# Designing an antibody against a helix-hairpin-helix protein

The target is the helix-hairpin-helix domain-containing protein from Ferrimonas lipolytica.

Target sequence: MSADKGTTTAAVKAPVSATSKAQSSKNRVNINSASATQLANGLTGIGAKKAQAIVEFRSTHGKFKNINELSKVKGIGAELIAKNIERIAL

Starting design, with VH and VL each numbered sequentially: VH: EVQLVESGGGLVQPGGSLRLSCAASGFTSSNYWGHWVRQAPGKGLEWVASILVDVNRKSYADSVKGRFTISADTSKNTAYLQMNSLRAEDTAVYYCARRPFSDDDDSNSPIYWGQGTLVTVSS VL: DIQMTQSPSSLSASVGDRVTITCRASQSLFTYFAWYQQKPGKAPKLLIYSATTLDSGVPSRFSGSRSGTDFTLTISSLQPEDFATYYCQQFDIILNIMTFGQGTKVEIK

Computed backbone of the complex, before any changes:
């Protein structure tokens, strides 16, 4: 369901742009637990086909260990990940 | 024909401010990565700042964080670098660069550069 | 913490020589990688983008290759107009961080 790491208090420099107080759990979609519908609604440029590909990938290959592994999903490249980096949770 | 033209460079005292502009023409896509890169006299190329304009996601080199702000105005097809609290070590030719992209996963587009604008920070 | 190690820092070569310049990136997973030529007083000129793609108008004697985190620019037969400084450039698309190599000056032997 939701990820355990829904905190809004990270105030230090991070390698990912996660330091903004505008980053809330309501704006993030957990790619390891969200349904295809939740993925498609929460991520820009990811429609039903790509959302289903994410779900299929994690069911056959196990949970994503980092955001980089999302690029292994058919139809999802670095540009699309970059557009959504602040909307993705693990 | 695509073109990037920097402007706004000049001579400024330490502690002063300048705003650089990067006016673009001939590009068909409104989505792009924008960059500022500088080169001090006799030195190599140094990244300054980048912006993914679609989502307004910005990043800065450590040497300029808190002093410089990158921005874009897509209606004017122009990117900016606001430089505050300028120091002598900020003296350089400043280049803007742009890589247009589409929503497809293919990162196979060239990066385009302007011809540069000189910023001199001197007492 | 992305770093780019370019080698050599300079080299001397004759017209007709095969020249190889390498860059090692500390990270390369989501890398937009490019090679540039720069002559004194001029802006950098794009040669190769996306690691291996020759920019429009660049002579075919230039080529780029990639093996993991190692990137190579090759000039198959050096010409007089190729004496310049060459820079590699990495842009990590996910971290939004750009890094340049320190440059390689190619000089007449």
């Amino acid at each position: 369901m939701s990820a355990d790491k829904g905190t809004t208090t990270a105030a230090v420099k991070a390698p990912v742009s996660a330091t903004s107080k505008a980053q809330s759990s309501k704006n993030r979609v957990n790619i390891n637990s969200a349904s295809a519908t939740q993925l498609a609604n929460g991520l820009t440029g990811i429609g039903a086909k790509k959302a289903q590909a994410i779900v299929e990938f994690r069911s056959t290959h196990g949970k994503f260990k980092n955001i980089n592994e999302l690029s292994k999903v058919k139809g999802i490249g670095a540009e699309l990940i970059a557009k959504n980096i602040e909307r993705i949770a693990l | 024909e695509v073109q990037l033209v920097e402007s706004g460079g000049g001579l400024v005292q330490p502690g002063g401010s300048l705003r650089l502009s990067c006016a673009a023409s001939g590009f068909t896509s409104s989505n792009y990565w924008g960059h500022w890169v500088r080169q001090a006299p006799g030195k190599g190329l140094e990244w300054v700042a980048s912006i993914l304009v679609d989502v307004n996601r910005k990043s800065y080199a450590d040497s300029v964080k808190g002093r410089f702000t990158i921005s874009a105005d897509t209606s004017k097809n122009t990117a900016y670098l606001q430089m505050n609290s300028l120091r002598a070590e900020d003296t350089a030719v400043y280049y803007c660069a742009r890589r247009p992209f589409s929503d497809d996963d293919d990162s196979n587009s060239p990066i385009y550069w302007g011809q540069g604008t000189l910023v001199t920070v001197s007492s | 913490d992305i770093q780019m190690t370019q080698s050599p820092s300079s080299l001397s070569a004759s017209v007709g020589d095969r020249v190889t310049i390498t860059c090692r990136a500390s990270q390369s997973l989501f890398t937009y990688f490019a090679w540039y030529q720069q002559k004194p007083g001029k802006a950098p000129k794009l040669l190769i983008y996306s690691a291996t793609t020759l920019d429009s108008g660049v002579p075919s004697r230039f080529s780029g290759s990639r093996s993991g985190t190692d990137f190579t620019l090759t000039i198959s037969s050096l010409q007089p107009e190729d004496f310049a400084t060459y820079y590699c450039q990495q842009f990590d698309i996910i971290l939004n961080i750009m890094t340049f190599g320190q440059g390689t000056k190619v000089e007449i032997k």

The structures and binding outcomes here are all computed, plausible estimates from a prediction model rather than anything measured.

## VH N31D with VL F30N

Problem: In CDR-H1, VH Asn31 becomes Asp, gaining a negative charge. In CDR-L1, VL Phe30 becomes Asn, trading a large aromatic ring for a small polar group. What does the pair do to the starting design?

Solution: The variant outperforms the starting design in silico by a large margin and becomes the best design so far. VH Asn31 has no steady target contact, whereas Asp31 forms a salt bridge with target Lys83. VL Phe30 lies against target Asn68, Ser71, Ala78 and Ile81; Asn30 instead hydrogen-bonds to Asn68 and Ser71 and keeps its contact with Ala78. The pose shifts, and VH Asp103 loses its own salt bridge with Lys83. Polar partners probably suit Asn better than Phe, but the two mutations arrive together, so neither earns sole credit.

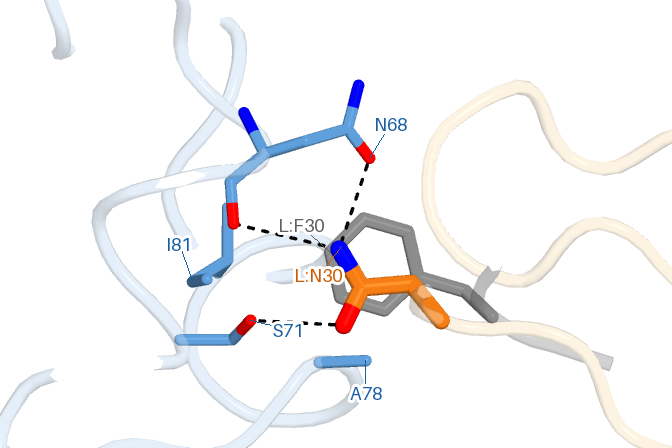
VL F30N near target Asn68, Ser71, Ala78 and Ile81, with the old side chain gray, the new one orange and the target's residues blue. Here and below, any dashes link polar atoms that lie close in one sampled model; the text goes by what most predictions agree on, which may be fewer bonds.

## VL N30G with VL I93K

Problem: VL Asn30 in CDR-L1 becomes Gly, which has no side chain, and VL Ile93 in CDR-L3 becomes Lys, which is long and charged. Can the light chain absorb both?

Solution: The modelled interaction gets much weaker, and the best design so far stays in place. Before the change, Asn30 hydrogen-bonds to target Asn68 and Ser71, while Ile93 rests on target Ala78. The variant's pose is too uncertain to read new contacts from. A likely reason is that Gly cannot replace the side-chain hydrogen bonds and Lys is a poor match for nonpolar Ala78, though the shares of blame are unknown.

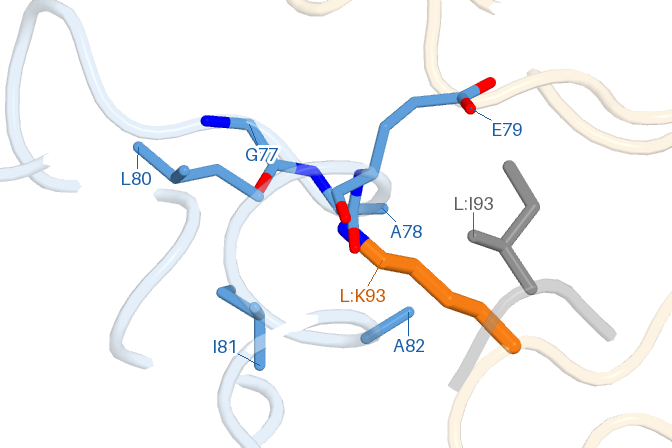
VL I93K, laid onto the earlier design's pose, near target Gly77, Ala78, Glu79, Leu80, Ile81 and Ala82.

## VH F101D

Problem: VH Phe101, in CDR-H3, becomes Asp. A bulky aromatic side chain gives way to a short, negatively charged one. Does the loop still do its job?

Solution: This variant underperforms in silico by a wide margin and is set aside. Phe101 lies against target Glu79 and Lys83, and no reliable placement exists for Asp101. The mutation removes a broad nonpolar surface and puts negative charge near Glu79, which may explain the predicted loss.

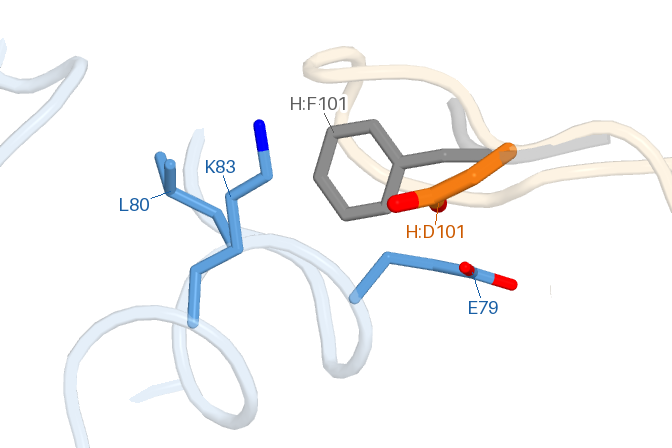
VH F101D, laid onto the earlier design's pose, near target Glu79, Leu80 and Lys83.

## VH N56S

Problem: VH Asn56, in CDR-H2, becomes Ser, a smaller side chain that is still polar. How much should this matter?

Solution: Predicted binding is about unchanged, so the best design so far carries on without the mutation. Neither Asn56 nor Ser56 makes a steady contact with the target, which fits the flat result.

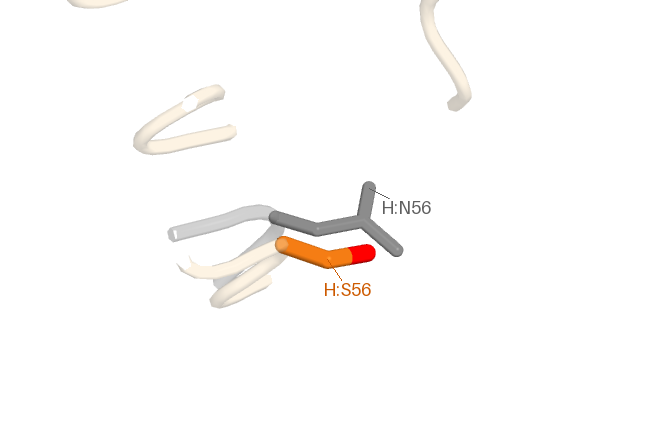
VH N56S, with no target residue close enough to be drawn.

## VL N30Q

Problem: VL Asn30 in CDR-L1 becomes Gln, keeping the same polar group on a longer side chain. Is the extra length useful?

Solution: The variant performs about level with the best design so far in silico and does not replace it. Gln30 keeps a hydrogen bond to target Ser71 and contact with Ala78, but loses those to Asn68. As the pose shifts, VH Arg57 gains a hydrogen bond to the backbone of target Ala82 and VH Ser107 gains one to Glu79, while VH Leu52 and VL Leu29 each lose a contact. The gains and losses may roughly cancel.

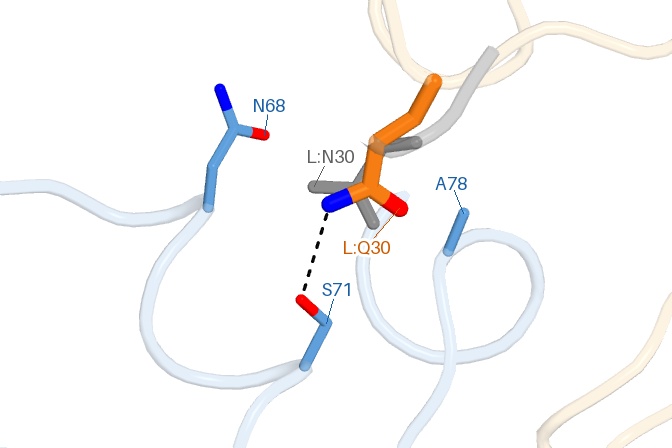
VL N30Q near target Asn68, Ser71 and Ala78.

## VH R57T with VL I94S

Problem: VH Arg57 in CDR-H2 becomes Thr, which is shorter and uncharged. VL Ile94 in CDR-L3 becomes Ser, which is small and polar. What happens when both side chains shrink?

Solution: The pair is predicted to weaken binding greatly, and neither mutation is kept. Arg57 lies along target Ile85, and Ile94 sits against target Ala78 and Ile81. The variant has no dependable pose to show what follows. Lost contact area, including nonpolar surface from Ile94, is a reasonable suspect, but the test cannot separate the two positions.

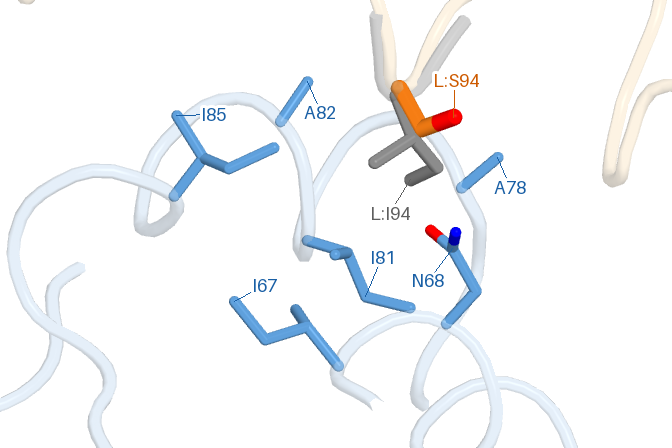
VL I94S near target Ile67, Asn68, Ala78, Ile81, Ala82 and Ile85.

## VL I97Y

Problem: VL Ile97, also in CDR-L3, becomes Tyr, which is larger, aromatic and able to hydrogen-bond. Does the bigger side chain find a use?

Solution: There is essentially no predicted change, and the best design so far remains. Ile97 touches target Pro15; Tyr97 has no steady target contact, and the pose moves somewhat. The Pro15 contact probably contributes little.

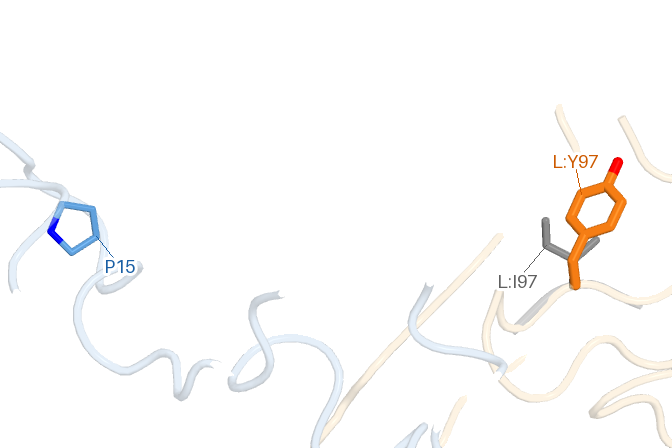
VL I97Y near target Pro15.

## VH L52Y with VH R99N

Problem: VH Leu52 in CDR-H2 becomes Tyr, adding a ring and a hydroxyl. VH Arg99 in CDR-H3 becomes Asn, removing a positive charge. Does the heavy chain tolerate both?

Solution: The modelled interaction gets far weaker, and the variant is dropped. Leu52 sits against target Ala82 and Lys83, while Arg99 forms a salt bridge with target Glu79. Uncharged Asn cannot form that salt bridge, a probable part of the loss. With no trustworthy pose, the effect of Tyr52 stays unclear.

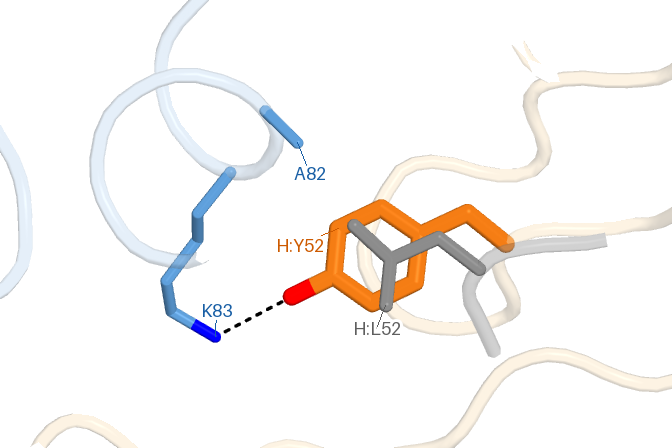
VH L52Y near target Ala82 and Lys83.

## VL I93V

Problem: VL Ile93 in CDR-L3 becomes Val, which is equally nonpolar but slightly smaller. Can so modest a trim register?

Solution: It does: the mutation is predicted to strengthen binding, and the variant becomes the best design so far. Ile93 touches only target Ala78, while Val93 reaches Ala78, Glu79 and Ala82. VL Ile94 also gains contact with Ala82. In exchange, VH Leu52 loses Ala82, VL Leu29 loses Asn68, and VL Asn30 loses a hydrogen bond to Asn68's backbone. The smaller side chain may allow a closer fit against the alanines.

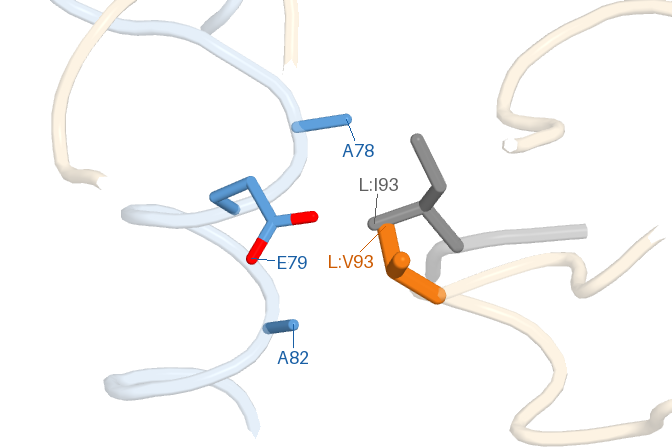
VL I93V near target Ala78, Glu79 and Ala82.

## VH P100E with VH D103I and VH S107G

Problem: Three CDR-H3 residues change. VH Pro100 becomes charged Glu, VH Asp103 becomes nonpolar Ile, and VH Ser107 becomes Gly, with no side chain. Where does the balance fall?

Solution: The balance is about even in silico, so the best design so far is retained. Residue 100 has no steady target contact either way. Ile103 settles against target Leu80, where Asp103 has only slight contacts, and Gly107 loses most of Ser107's contact with target Glu79. Neighboring VH Asp106 gains contact with target Gly77 and a hydrogen bond to Ala78's backbone. Any benefit may be offset elsewhere, but the contacts do not say where.

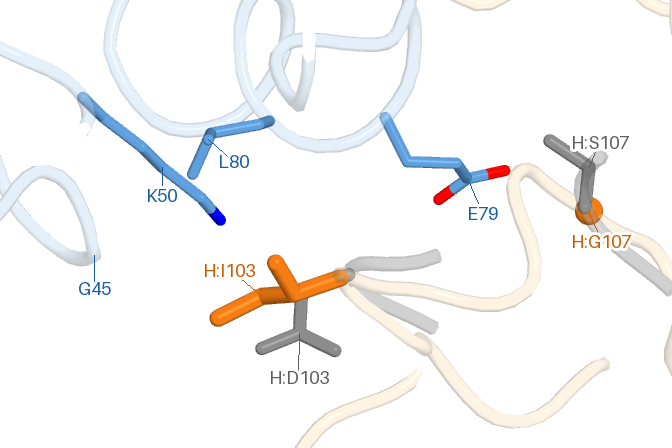
VH D103I and S107G, with the old binder laid onto the new pose, near target Gly45, Lys50, Glu79 and Leu80.

## VH S107G with VH S109L and VL Y32R

Problem: In CDR-H3, VH Ser107 becomes Gly and VH Ser109 becomes the larger, nonpolar Leu. In CDR-L1, VL Tyr32 becomes positively charged Arg. Is this combination an advance?

Solution: The variant outperforms the best design so far in silico and takes its place. Gly107 has little contact with target Glu79, Leu109 has none that is steady, and Arg32 only grazes Ala78 and Glu79. The clearer gain is at VH Asp106, which meets Gly77 and hydrogen-bonds to the backbones of Ala78 and Glu79. Gly's small size may help the loop settle this way, but the combined test cannot assign credit.

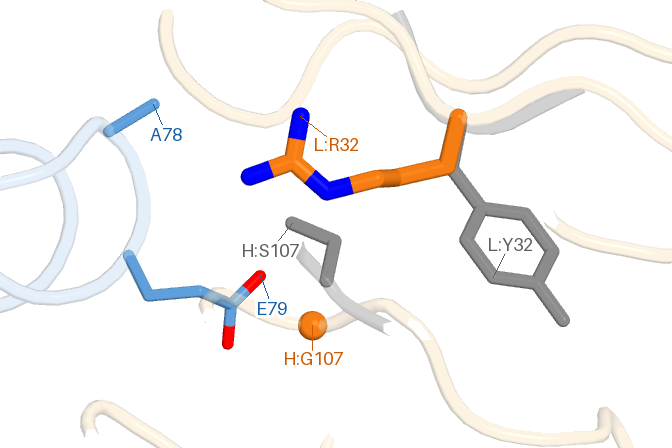
VH S107G and VL Y32R, with the old binder laid onto the new pose, near target Ala78 and Glu79.

## VH P100E

Problem: VH Pro100 in CDR-H3 becomes Glu, this time alone. What does swapping a rigid residue for a charged one do?

Solution: Predicted binding stays about the same, and the mutation is not carried forward. Neither Pro100 nor Glu100 has a steady target contact, so a small effect is unsurprising, even with some shift in pose.

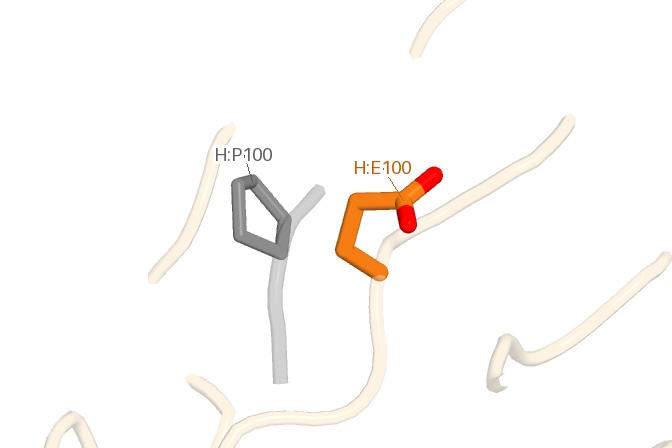
VH P100E, with no target residue close enough to be drawn.

## VH G107S

Problem: VH Gly107 in CDR-H3 returns to Ser, with every other residue held fixed. Does the small polar side chain matter?

Solution: The variant underperforms in silico, and Gly107 stays. Ser107 makes no steady target contact, while VH Asp106 loses Gly77 and its hydrogen bonds to the backbones of Ala78 and Glu79. VL Arg32 and Val93 gain contact with Glu79, evidently without making up the difference. This isolates a predicted advantage for Gly here, perhaps because its small size suits the Asp106 arrangement.

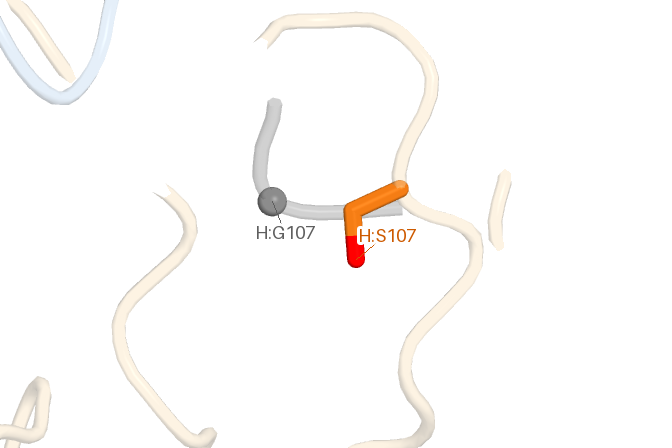
VH G107S, with the old binder laid onto the new pose and no target residue close enough to be drawn.

## VH P100E with VL L29I

Problem: VH Pro100 becomes Glu again, now alongside VL Leu29 in CDR-L1 becoming Ile, an equally nonpolar side chain of different shape. Is the shape important?

Solution: The pair is predicted to weaken binding, and the best design so far stands. Leu29 touches target Asn68; Ile29 holds no steady contact. VH Asp106 also loses its contacts with Gly77, Ala78 and Glu79. Since P100E alone changes little in this same design, L29I is the likelier cause, probably through its different shape.

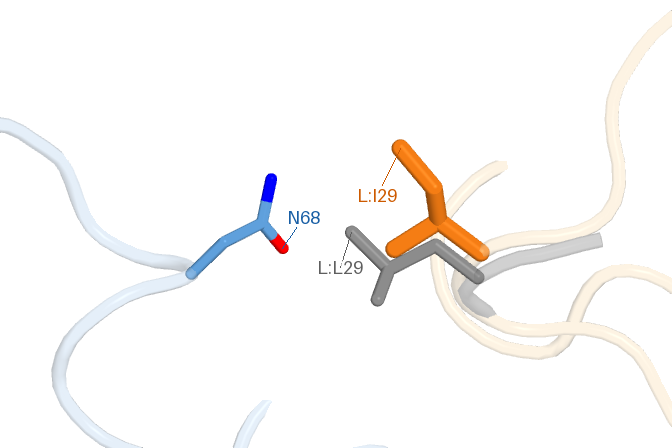
VL L29I near target Asn68.

## VH L52Y with VH S102F and VL R32K

Problem: VH Leu52 in CDR-H2 becomes Tyr, VH Ser102 in CDR-H3 becomes bulky Phe, and VL Arg32 in CDR-L1 becomes Lys, keeping its positive charge. Do the three work together?

Solution: They do not, according to the model: the variant is far weaker in silico and is rejected. Yet Tyr52 touches target Ala82 and Lys83 and hydrogen-bonds to Lys83, and Lys32 forms a salt bridge with Glu79. Against that, VH Trp33 loses its hydrogen bond to Glu79, and VH Asp106 loses Gly77 and Ala78. Phe102 has no steady contact. The contacts alone do not account for so large a drop.

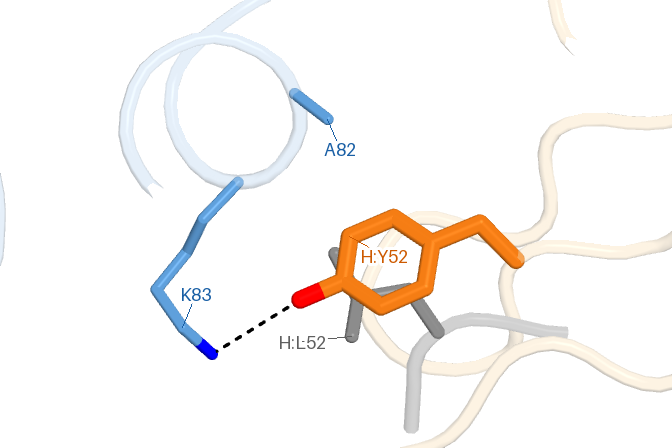
VH L52Y near target Ala82 and Lys83.

## The best design and what this target wants

The best design overall carries VH N31D, S107G and S109L with VL F30N, Y32R and I93V, and is predicted to bind far better than the starting design.

Best design: VH: EVQLVESGGGLVQPGGSLRLSCAASGFTSSDYWGHWVRQAPGKGLEWVASILVDVNRKSYADSVKGRFTISADTSKNTAYLQMNSLRAEDTAVYYCARRPFSDDDDGNLPIYWGQGTLVTVSS VL: DIQMTQSPSSLSASVGDRVTITCRASQSLNTRFAWYQQKPGKAPKLLIYSATTLDSGVPSRFSGSRSGTDFTLTISSLQPEDFATYYCQQFDVILNIMTFGQGTKVEIK

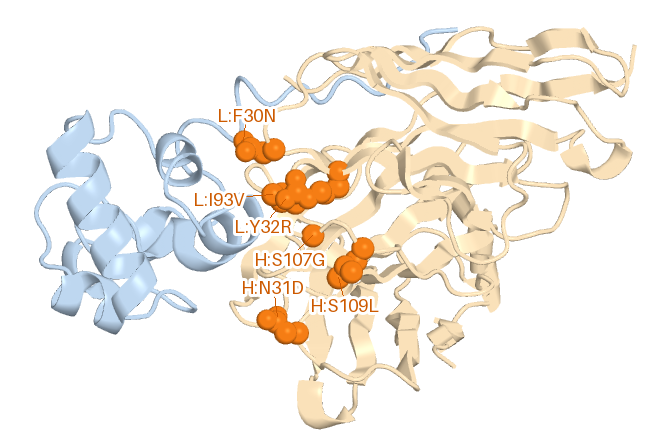
The whole complex, with the target pale blue, the binder pale orange and the side chains that differ from the start as orange spheres.

The predictions favor matching charge to charge on the heavy chain. Target Lys83 draws acids at VH 31 and 54, Lys50 pairs with Asp103, and Glu79 pairs with Arg99. Trp33 adds a hydrogen bond to Glu79 and contact with Ala82. Asp54 and Trp33 are never mutated, so their value is inferred from contacts alone. Phe101 should stay large and nonpolar; Asp there is strongly disfavored. Leu52 looks preferable to Tyr, and Arg57 to Thr, but both were tested only in combinations.

On the light chain, position 30 wants a polar side chain that can hydrogen-bond, with Asn and Gln about equal. Leu is favored at 29, compact nonpolar Val at 93, and probably nonpolar Ile at 94. Lys at 93 and Ser at 94 each appear in much weaker pairs, so caution is wiser than certainty.

Gly at VH 107 is favored in the best design, where Asp106 reaches the backbones of Ala78 and Glu79. VH 56, VH 100 and VL 97 seem to matter little. Above all, the predictions advise against judging a mutation by its own new contacts: a local gain can accompany a large loss elsewhere.